The target, a YgiT-type zinc finger protein from Enterococcus: MKCNVCKTKMKDATTEIEVLVKGRKVKALNVPAYNCPNCDEIRMDELIEKLVQTYAKGSKEATFDFAEVKPRGVGITLGKK

The starting binder, an antibody Fv: VH: QVQLKQSDAELVKPGASVKISCKASGYDFEDYHIHWVKQKPEQGLDWIGYINPEEGNTKYNEKFKDKVTLTADKSSSTASMHLNSLTSEDSAVYFCKRKDYAITYWGQGTTLTVSS VL: DILMTQSHKFMSTSVGDRVSITCKASQDIGYYLAWYQQKPGRSPKVLIYSARLSQTGVPDRFTGSGSGTDFTLTISNVQSEDLTDYFCQQGKSFPFTFGVGTKLELK

In silico complex, binder last:
């Protein structure tokens, strides 16, 4: 919740993260995170990090928008193709 | 769109004081700290300090503590830097900036010339 | 104060080359390092934050690496518009401090 550098209360934000999937670089856009309004500190929930890894593994694209990934209906399916 | 617009260049005499302003737009002014940076020609950059517009609290680089006073006016969304007792060593371009996790916004710079 | 050292004030290169600009911190700053580009008469533009993360809109030819005390900005396939000034900034502890810069010039 507080920044490790300046102790300022962190804000809800989005970030970009790059993931390696079998040697291929996949960029996730609009990933939920916390940022410091003063310095460079960025933090991300462990669950969100795991979902980014899962979505990246399912992505054929070099880039995907985390906010636009939809769970499949009955029996949730992450990432296709 | 986030914008930091700084006041015009200043030509002043030694011993005087000056105020350099930085008007923020495109976001809630209270939400982010404003940092100030000094750049002399052919020299590096110096971090001056910051102000939190929400609470008015500041932090100064020790080398500028007796030279600079930072203020923020919520009603006009304007951060200001006051420099006192000007000398030729204060001649520089001064920038305000706002940090965001993936994007840093800089003002266009204000050139201060201290000349007798 | 944390001293940021860029060992080369000037570096010569050609369009299409690969060049690496270095920055060394006087103490461990983890990943709290940013790389800036500055063209004459303009404000600085951040290229890399957290040592290795690209700011939105920065071309892929710019990559950052390193942690702790030794950091590198690598420009692959140098373009003519890349022939300008580059400097690092530590964001680990106050006062935040900058390297003096490296000017990239045409060979």
């Amino acid at each position: 919740m507080k920044c490790n550098v300046c102790k300022t209360k962190m804000k809800d934000a989005t970030t970009e993260i790059e993931v390696l999937v079998k040697g291929r670089k996949v960029k996730a856009l609009n990933v939920p995170a916390y940022n410091c309004p003063n310095c460079d500190e960025i933090r991300m929930d462990e669950l969100i990090e795991k979902l980014v890894q899962t979505y990246a593994k399912g992505s054929k694209e070099a880039t995907f928008d985390f906010a636009e990934v939809k769970p499949r209906g009955v029996g949730i399916t992450l990432g296709k193709k | 769109q986030v914008q930091l617009k700084q006041s015009d260049a200043e030509l002043v005499k030694p011993g005087a004081s000056v105020k350099i302003s930085c008007k923020a737009s495109g976001y809630d002014f209270e939400d982010y700290h404003i940092h100030w940076v000094k750049q002399k020609p052919e020299q590096g950059l110096d971090w001056i300090g910051y102000i939190n517009p929400e609470e008015g609290n500041t932090k100064y680089n020790e080398k500028f503590k007796d030279k600079v006073t930072l203020t923020a006016d919520k009603s006009s969304s304007t951060a200001s830097m006051h420099l006192n007792s000007l000398t030729s060593e204060d001649s520089a371009v001064y920038f305000c900036k706002r940090k965001d996790y993936a994007i840093t916004y800089w003002g266009q710079g204000t050139t201060l010339t201290v000349s007798s | 104060d944390i001293l940021m050292t860029q060992s080369h004030k000037f570096m010569s290169t050609s369009v299409g080359d690969r060049v690496s600009i270095t920055c060394k911190a006087s103490q461990d700053i983890g990943y709290y390092l940013a790389w800036y580009q500055q063209k004459p008469g303009r404000s600085p533009k951040v290229l890399i934050y957290s040592a290795r993360l690209s700011q939105t809109g920065v071309p892929d030819r710019f990559t950052g690496s390193g942690s702790g005390t030794d950091f590198t900005l690598t420009i692959s396939n140098v373009q003519s518009e890349d022939l300008t000034d580059y400097f690092c900034q530590q964001g680990k502890s106050f006062p935040f401090t900058f390297g003096v810069g490296t000017k990239l010039e045409l060979k």

The target site spanned two cysteine-bearing loops, around Asn4 to Thr8 and Cys36 to Ile42, and strand residues including Lys11, Thr15, Glu16, Glu18, Lys25 and Asn35. It mixed acidic and polar groups with the nonpolar side chains of Val5, Pro37 and Ile42.

Nothing was measured: structures were computed, and every effect on binding was judged from the modelled interface. Residues were numbered sequentially along each chain, not by an antibody scheme. Each candidate was made from the best design so far, called the parent sequence.

## Candidate 1

The edits were light-chain tyrosine 32 to isoleucine, glycine 91 to arginine and phenylalanine 94 to asparagine. The starting design had no reliable placement on the target, so the old contacts were unknown. Predicted affinity fell. The candidate's placement was also uncertain, leaving no structural explanation.

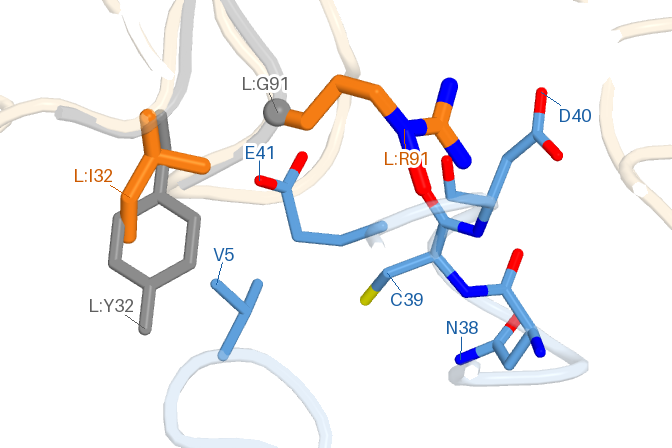
Light-chain glycine 91 to arginine and tyrosine 32 to isoleucine, with the old binder laid onto the new pose, old side chains gray, new ones orange, and target Val5 and Asn38 to Glu41 blue. Dashes in these pictures mark polar contacts in a single prediction; the description keeps to bonds found in a majority of the models.

## Candidate 2

Heavy-chain histidine 35 to leucine in CDR-H1 came with lysine 99 to histidine and tyrosine 101 to threonine in CDR-H3. Predicted affinity dropped, and neither model offered trustworthy contacts to say why.

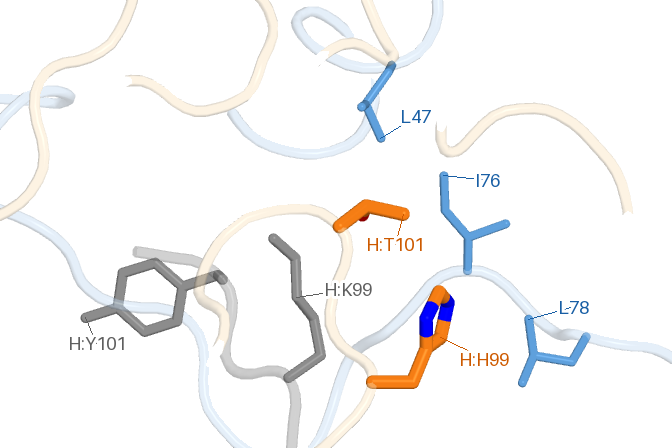
Heavy-chain tyrosine 101 to threonine and lysine 99 to histidine near target Leu47, Ile76 and Leu78, overlaid in the new pose.

## Candidate 3

This candidate combined heavy-chain lysine 99 to isoleucine and tyrosine 101 to asparagine with light-chain phenylalanine 94 to serine. The result was a fall in predicted affinity. Losing aromatic surface may have mattered, but there was no dependable pose to check.

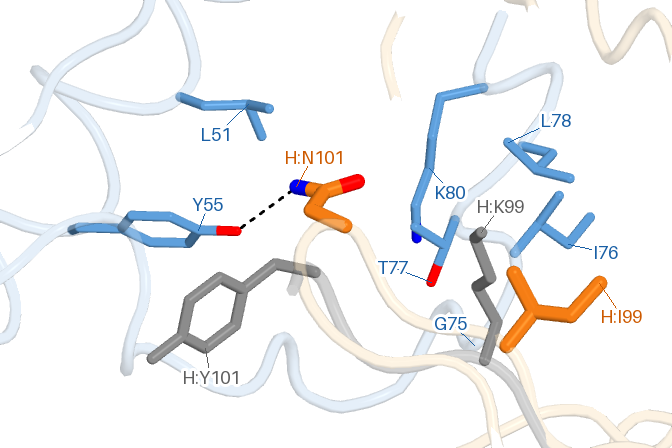
Heavy-chain tyrosine 101 to asparagine and lysine 99 to isoleucine near target Leu51, Tyr55, Ile76 and Leu78, overlaid in the new pose.

## Candidate 4

Heavy-chain tyrosine 101 to asparagine was paired with light-chain phenylalanine 94 to threonine. Predicted affinity again fell. Even with heavy-chain Lys99 retained, trading these rings for small polar groups left the binding mode unresolved.

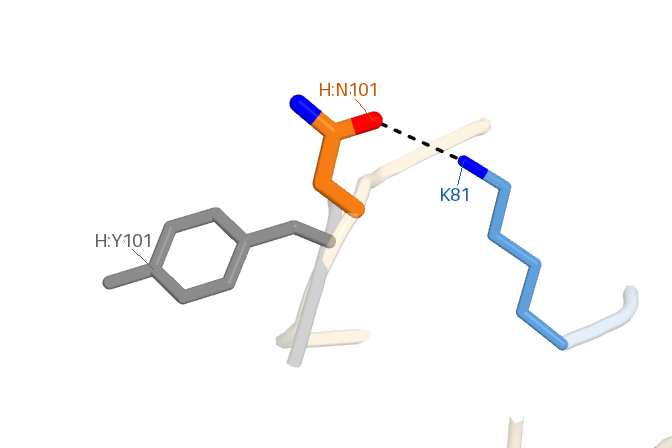
Heavy-chain tyrosine 101 to asparagine near target Lys81, overlaid in the new pose.

## Candidate 5

The only edit was heavy-chain histidine 33 to leucine, in CDR-H1. It lowered predicted affinity, for reasons the still uncertain complex could not show. The starting design remained the parent sequence.

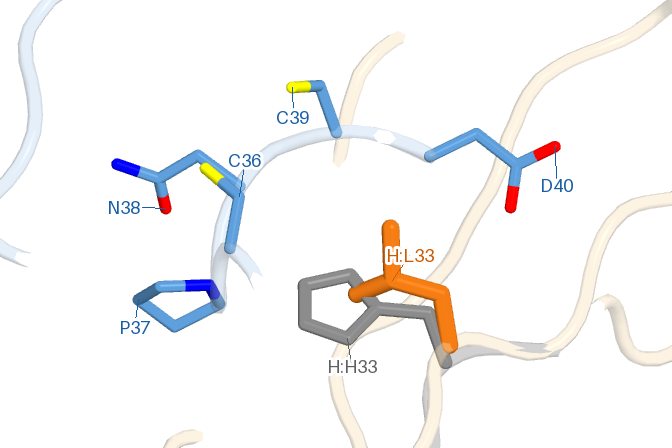
Heavy-chain histidine 33 to leucine beside target Cys36 to Asp40, overlaid in the new pose.

## Candidate 6

The heavy-chain edits were aspartate 31 to glutamate, tyrosine 101 to isoleucine and threonine 104 to arginine, all at positions without known contacts. Predicted affinity rose, and the candidate became the parent sequence.

The antibody now took a defined position. Heavy-chain Ile101 lay against target Thr15, Asn35 and Ile42, and its backbone hydrogen-bonded to Asn35. Heavy-chain Arg104 formed a salt bridge with target Asp40, while heavy-chain Glu31 only grazed target Lys11 and Pro37. Compact nonpolar packing and a matching charge probably anchored CDR-H3, although no edit was tested alone.

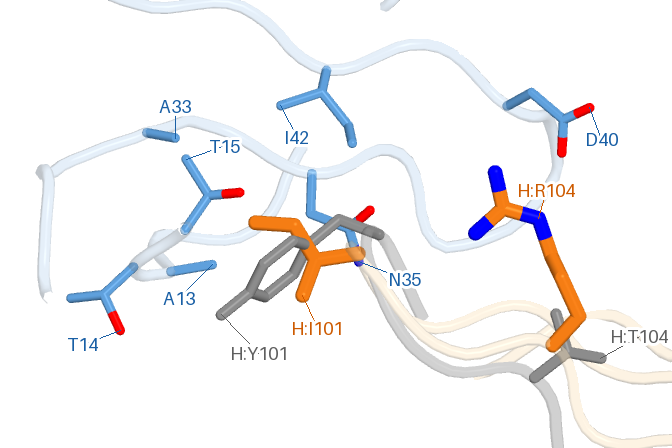
Heavy-chain tyrosine 101 to isoleucine and threonine 104 to arginine with target Thr15, Asn35, Asp40 and Ile42.

## Candidate 7

Heavy-chain histidine 33 to methionine accompanied light-chain glycine 91 to tyrosine. The histidine had rested on target Asn38 and shared a backbone hydrogen bond with Pro37, and the glycine had brushed target Val5. Predicted affinity fell sharply, and the pose became uncertain. A ring in place of glycine may have crowded the interface, though the methionine could also have contributed.

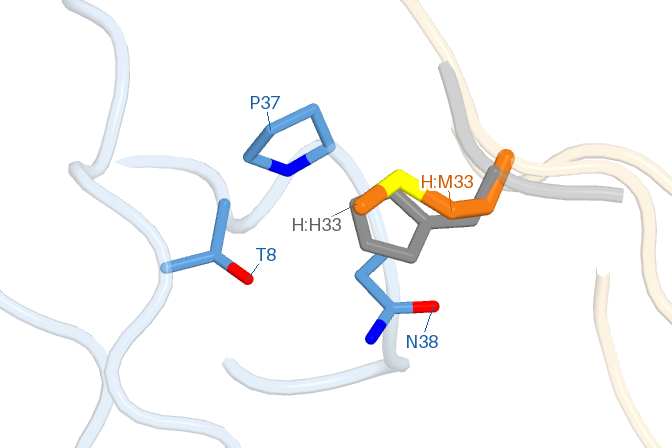
Heavy-chain histidine 33 to methionine with target Thr8, Pro37 and Asn38.

## Candidate 8

The heavy chain received glutamate 31 to aspartate, tyrosine 50 to methionine and arginine 104 to serine. The glutamate had skimmed target Lys11 and Pro37, the CDR-H2 tyrosine had leaned on target Asn38, and the arginine had paired with target Asp40. Predicted affinity declined, with no reliable pose remaining. Removal of the salt bridge, the ring or both was the likely cause.

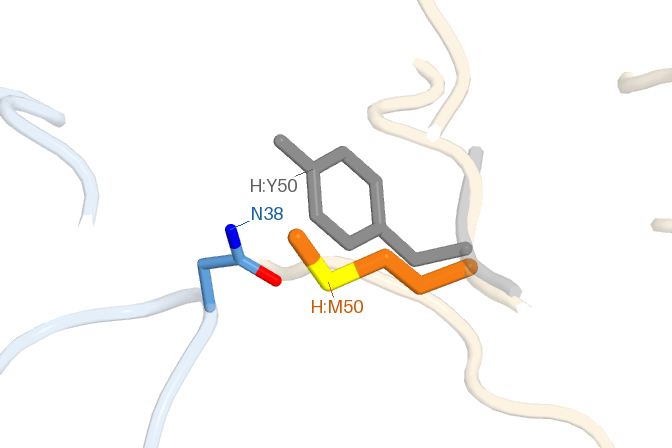
Heavy-chain tyrosine 50 to methionine beside target Asn38, with the candidate laid onto the parent sequence's pose.

## Candidate 9

Heavy-chain tyrosine 50 to lysine and lysine 99 to isoleucine came with light-chain phenylalanine 94 to histidine. The tyrosine had touched target Asn38, and the phenylalanine target Cys6. Heavy-chain Lys99 had hydrogen-bonded to target Asn35 and the backbone of Cys36, Cys39 and Glu41, while lying against Cys39 and Asp40.

A large fall in predicted affinity followed, and the antibody could no longer be placed with confidence. Lysine's ammonium group suits a loop lined with carbonyl oxygens, to which an isoleucine side chain cannot donate hydrogen bonds. That loss plausibly mattered, alongside the altered aromatic contacts.

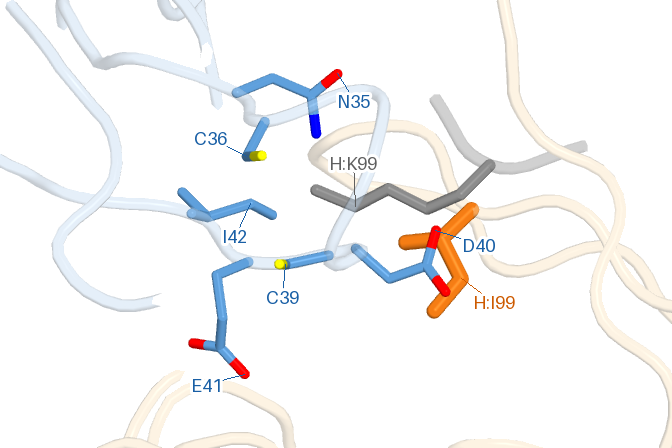
Heavy-chain lysine 99 to isoleucine with target Asn35, Cys36 and Cys39 to Ile42.

## Candidate 10

The edits were heavy-chain tyrosine 32 to proline, plus light-chain tyrosine 49 to alanine in the framework and phenylalanine 96 to leucine in CDR-L3. These rings had contacted target Pro37, Ile42 and Cys39, respectively. Predicted affinity dropped steeply, and no clear pose survived. Smaller side chains probably covered those nonpolar groups less well, and proline may have distorted CDR-H1.

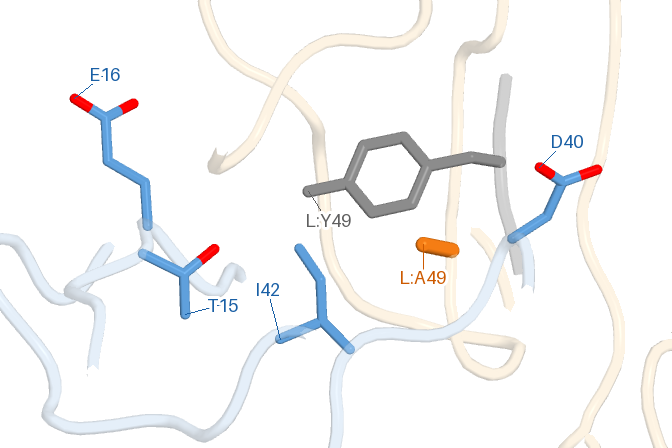
Light-chain tyrosine 49 to alanine with target Thr15, Glu16, Asp40 and Ile42.

## Candidate 11

Heavy-chain aspartate 100 to glutamate and isoleucine 101 to leucine joined light-chain tyrosine 32 to aspartate. Both heavy-chain residues had hydrogen-bonded to target Asn35, with the isoleucine also touching Thr15 and Ile42. The tyrosine had covered target Val5 and Glu41 and hydrogen-bonded to the latter.

Predicted affinity fell a long way, leaving no dependable contacts. The new aspartate may have repelled target Glu41, and even the conservative CDR-H3 edits could have spoiled the fit.

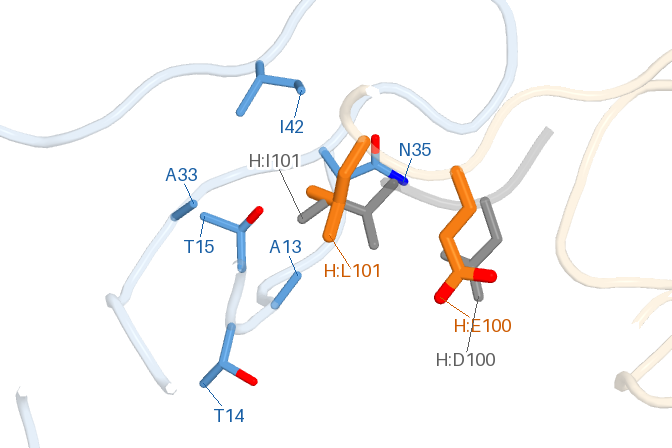
Heavy-chain isoleucine 101 to leucine and aspartate 100 to glutamate with target Thr15, Asn35 and Ile42.

## Candidate 12

Heavy-chain tyrosine 32 to leucine and tyrosine 50 to phenylalanine changed the partners of target Pro37 and Asn38, respectively. Predicted affinity went down, and the placement became doubtful. Proline often packs well against an aromatic face, so the first edit may have cost that fit, but the hydroxyl removed by the second could also have mattered.

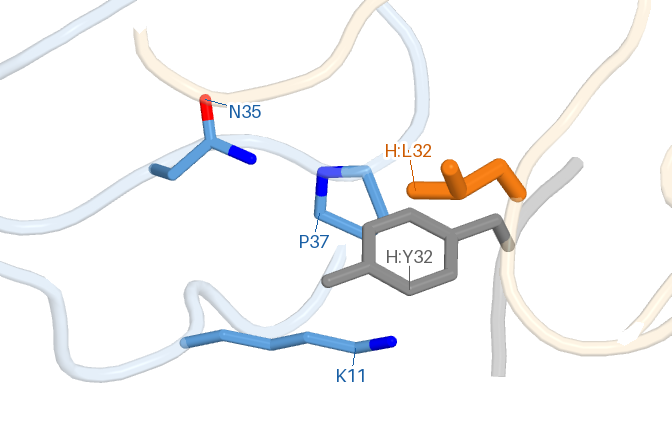
Heavy-chain tyrosine 32 to leucine with target Lys11, Asn35 and Pro37.

## Candidate 13

The heavy-chain edits were tyrosine 32 to valine, histidine 33 to asparagine and isoleucine 101 to alanine. The CDR-H1 pair had contacted target Pro37 and Asn38, and the isoleucine target Thr15, Asn35 and Ile42. Predicted affinity fell, and the pose was unresolved. Every replacement was smaller, suggesting lost packing.

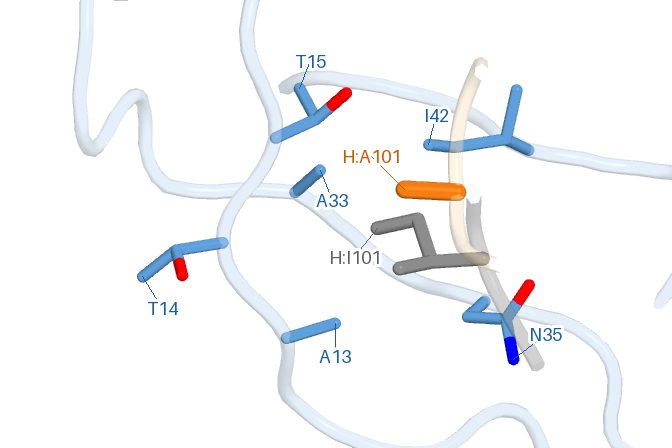
Heavy-chain isoleucine 101 to alanine with target Thr15, Asn35 and Ile42.

## Candidate 14

Heavy-chain tyrosine 50 to glutamine, alone, replaced the ring beside target Asn38. This lowered predicted affinity and left the binding mode uncertain. A flexible amide apparently could not stand in for tyrosine's broad, rigid surface, despite also being able to form hydrogen bonds.

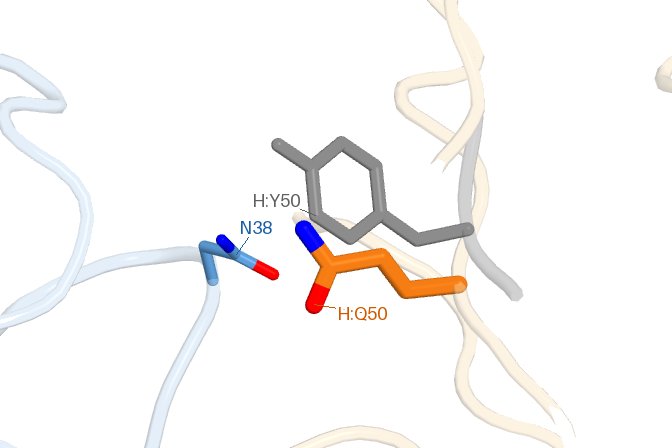
Heavy-chain tyrosine 50 to glutamine beside target Asn38.

## Candidate 15

Heavy-chain histidine 33 to phenylalanine was paired with heavy-chain alanine 102 to arginine. The histidine had contacted target Pro37 and Asn38, whereas the alanine had no consistent partner. Predicted affinity rose, and both edits entered the parent sequence.

Heavy-chain Phe33 kept the backbone hydrogen bond with target Pro37 and spread its packing across Thr8, Pro37 and Asn38. Heavy-chain Arg102 reached target Thr15 and Glu16. The larger ring and a positive charge near an acidic residue could each have helped.

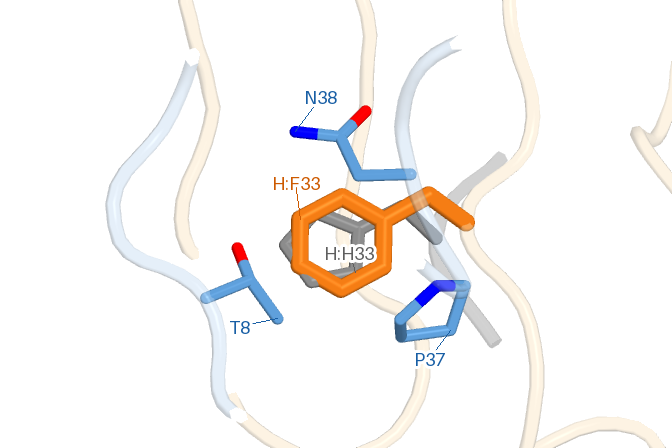
Heavy-chain histidine 33 to phenylalanine with target Thr8, Pro37 and Asn38.

## Candidate 16

The light-chain edits were tyrosine 31 to serine in CDR-L1, with leucine 53 to glycine and glutamine 55 to serine in CDR-L2. None of the old residues had touched the target consistently. There was a rise in predicted affinity, and all three edits were kept.

The replacements made no lasting contacts either. Elsewhere, heavy-chain Tyr32 gained packing against target Lys11, and heavy-chain Asp100 recovered a hydrogen bond to target Asn35 that had lapsed. Smaller peripheral side chains may have let the antibody settle differently, but the contacts gave no direct explanation.

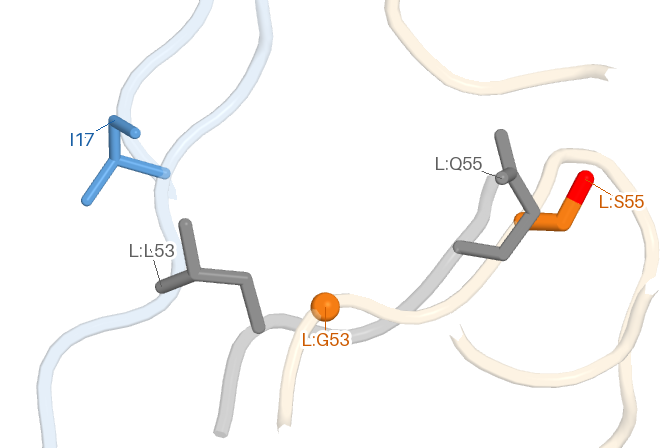
Light-chain leucine 53 to glycine and glutamine 55 to serine near target Ile17.

## Candidate 17

Heavy-chain isoleucine 103 to threonine changed a CDR-H3 residue with no persistent target contact. Predicted affinity increased, and the edit was carried forward.

The threonine also stayed off the target. Heavy-chain Arg102 regained packing against target Thr15, while heavy-chain Asp100 lost its hydrogen bond to target Asn35. The benefit was presumably indirect, perhaps through the loop's shape.

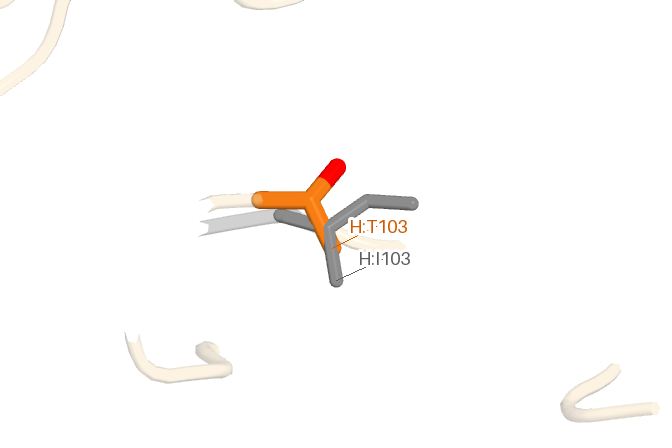
Heavy-chain isoleucine 103 to threonine, with no target residue near enough to draw.

## Candidate 18

Heavy-chain tyrosine 50 to proline and aspartate 100 to proline came with light-chain glycine 91 to isoleucine. The tyrosine had rested on target Asn38, the aspartate had just reached target Asn35, and the glycine had grazed target Val5 and Asp40. Predicted affinity fell heavily, and no trustworthy pose emerged. Prolines may have strained the heavy-chain loops, and bulk in place of glycine may again have caused crowding.

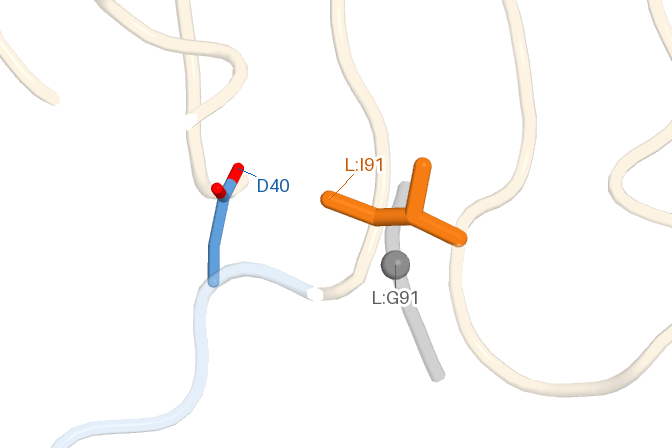
Light-chain glycine 91 to isoleucine near target Asp40.

## The resulting design

Candidate 17 was the best overall, with a confidently modelled interface and predicted affinity far above the start. It carried heavy-chain Glu31, Phe33, Ile101, Arg102, Thr103 and Arg104, and light-chain Ser31, Gly53 and Ser55.

Its sequence: VH: QVQLKQSDAELVKPGASVKISCKASGYDFEEYFIHWVKQKPEQGLDWIGYINPEEGNTKYNEKFKDKVTLTADKSSSTASMHLNSLTSEDSAVYFCKRKDIRTRYWGQGTTLTVSS VL: DILMTQSHKFMSTSVGDRVSITCKASQDIGSYLAWYQQKPGRSPKVLIYSARGSSTGVPDRFTGSGSGTDFTLTISNVQSEDLTDYFCQQGKSFPFTFGVGTKLELK

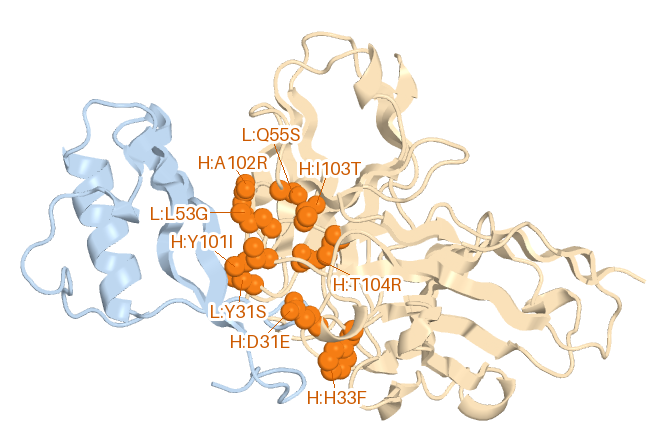
The whole final complex, with the target pale blue, the binder pale orange and side chains that differ from the start as orange spheres.

The predictions favored a binder built around the target loop from Cys36 to Ile42. Heavy-chain Lys99 donated hydrogen bonds to its backbone, heavy-chain His35 bonded to target Asn38, and heavy-chain Ile101 set a branched nonpolar side chain against target Thr15, Asn35 and Ile42. Positive charge suited the nearby acids, with heavy-chain Arg102 and Arg104 ending in salt bridges to target Glu16 and Asp40.

Aromatic side chains were favored around this core. Heavy-chain Tyr32, Phe33 and Tyr50 covered target Pro37 and Asn38. Light-chain Tyr32 met target Val5 and Glu41, light-chain Tyr49 met target Ile42, and light-chain Phe94 and Phe96 covered target Val5, Cys6 and Cys39. Away from direct contact, the predictions preferred threonine at heavy-chain 103 and, as a group, small residues at light-chain 31, 53 and 55.

They argued against removing those rings, replacing heavy-chain Lys99, enlarging light-chain Gly91, placing an acid beside target Glu41, or adding prolines to the contacting loops. Among these warnings, only the loss of heavy-chain Tyr50 was tested alone, and the rest were inferred from combined edits.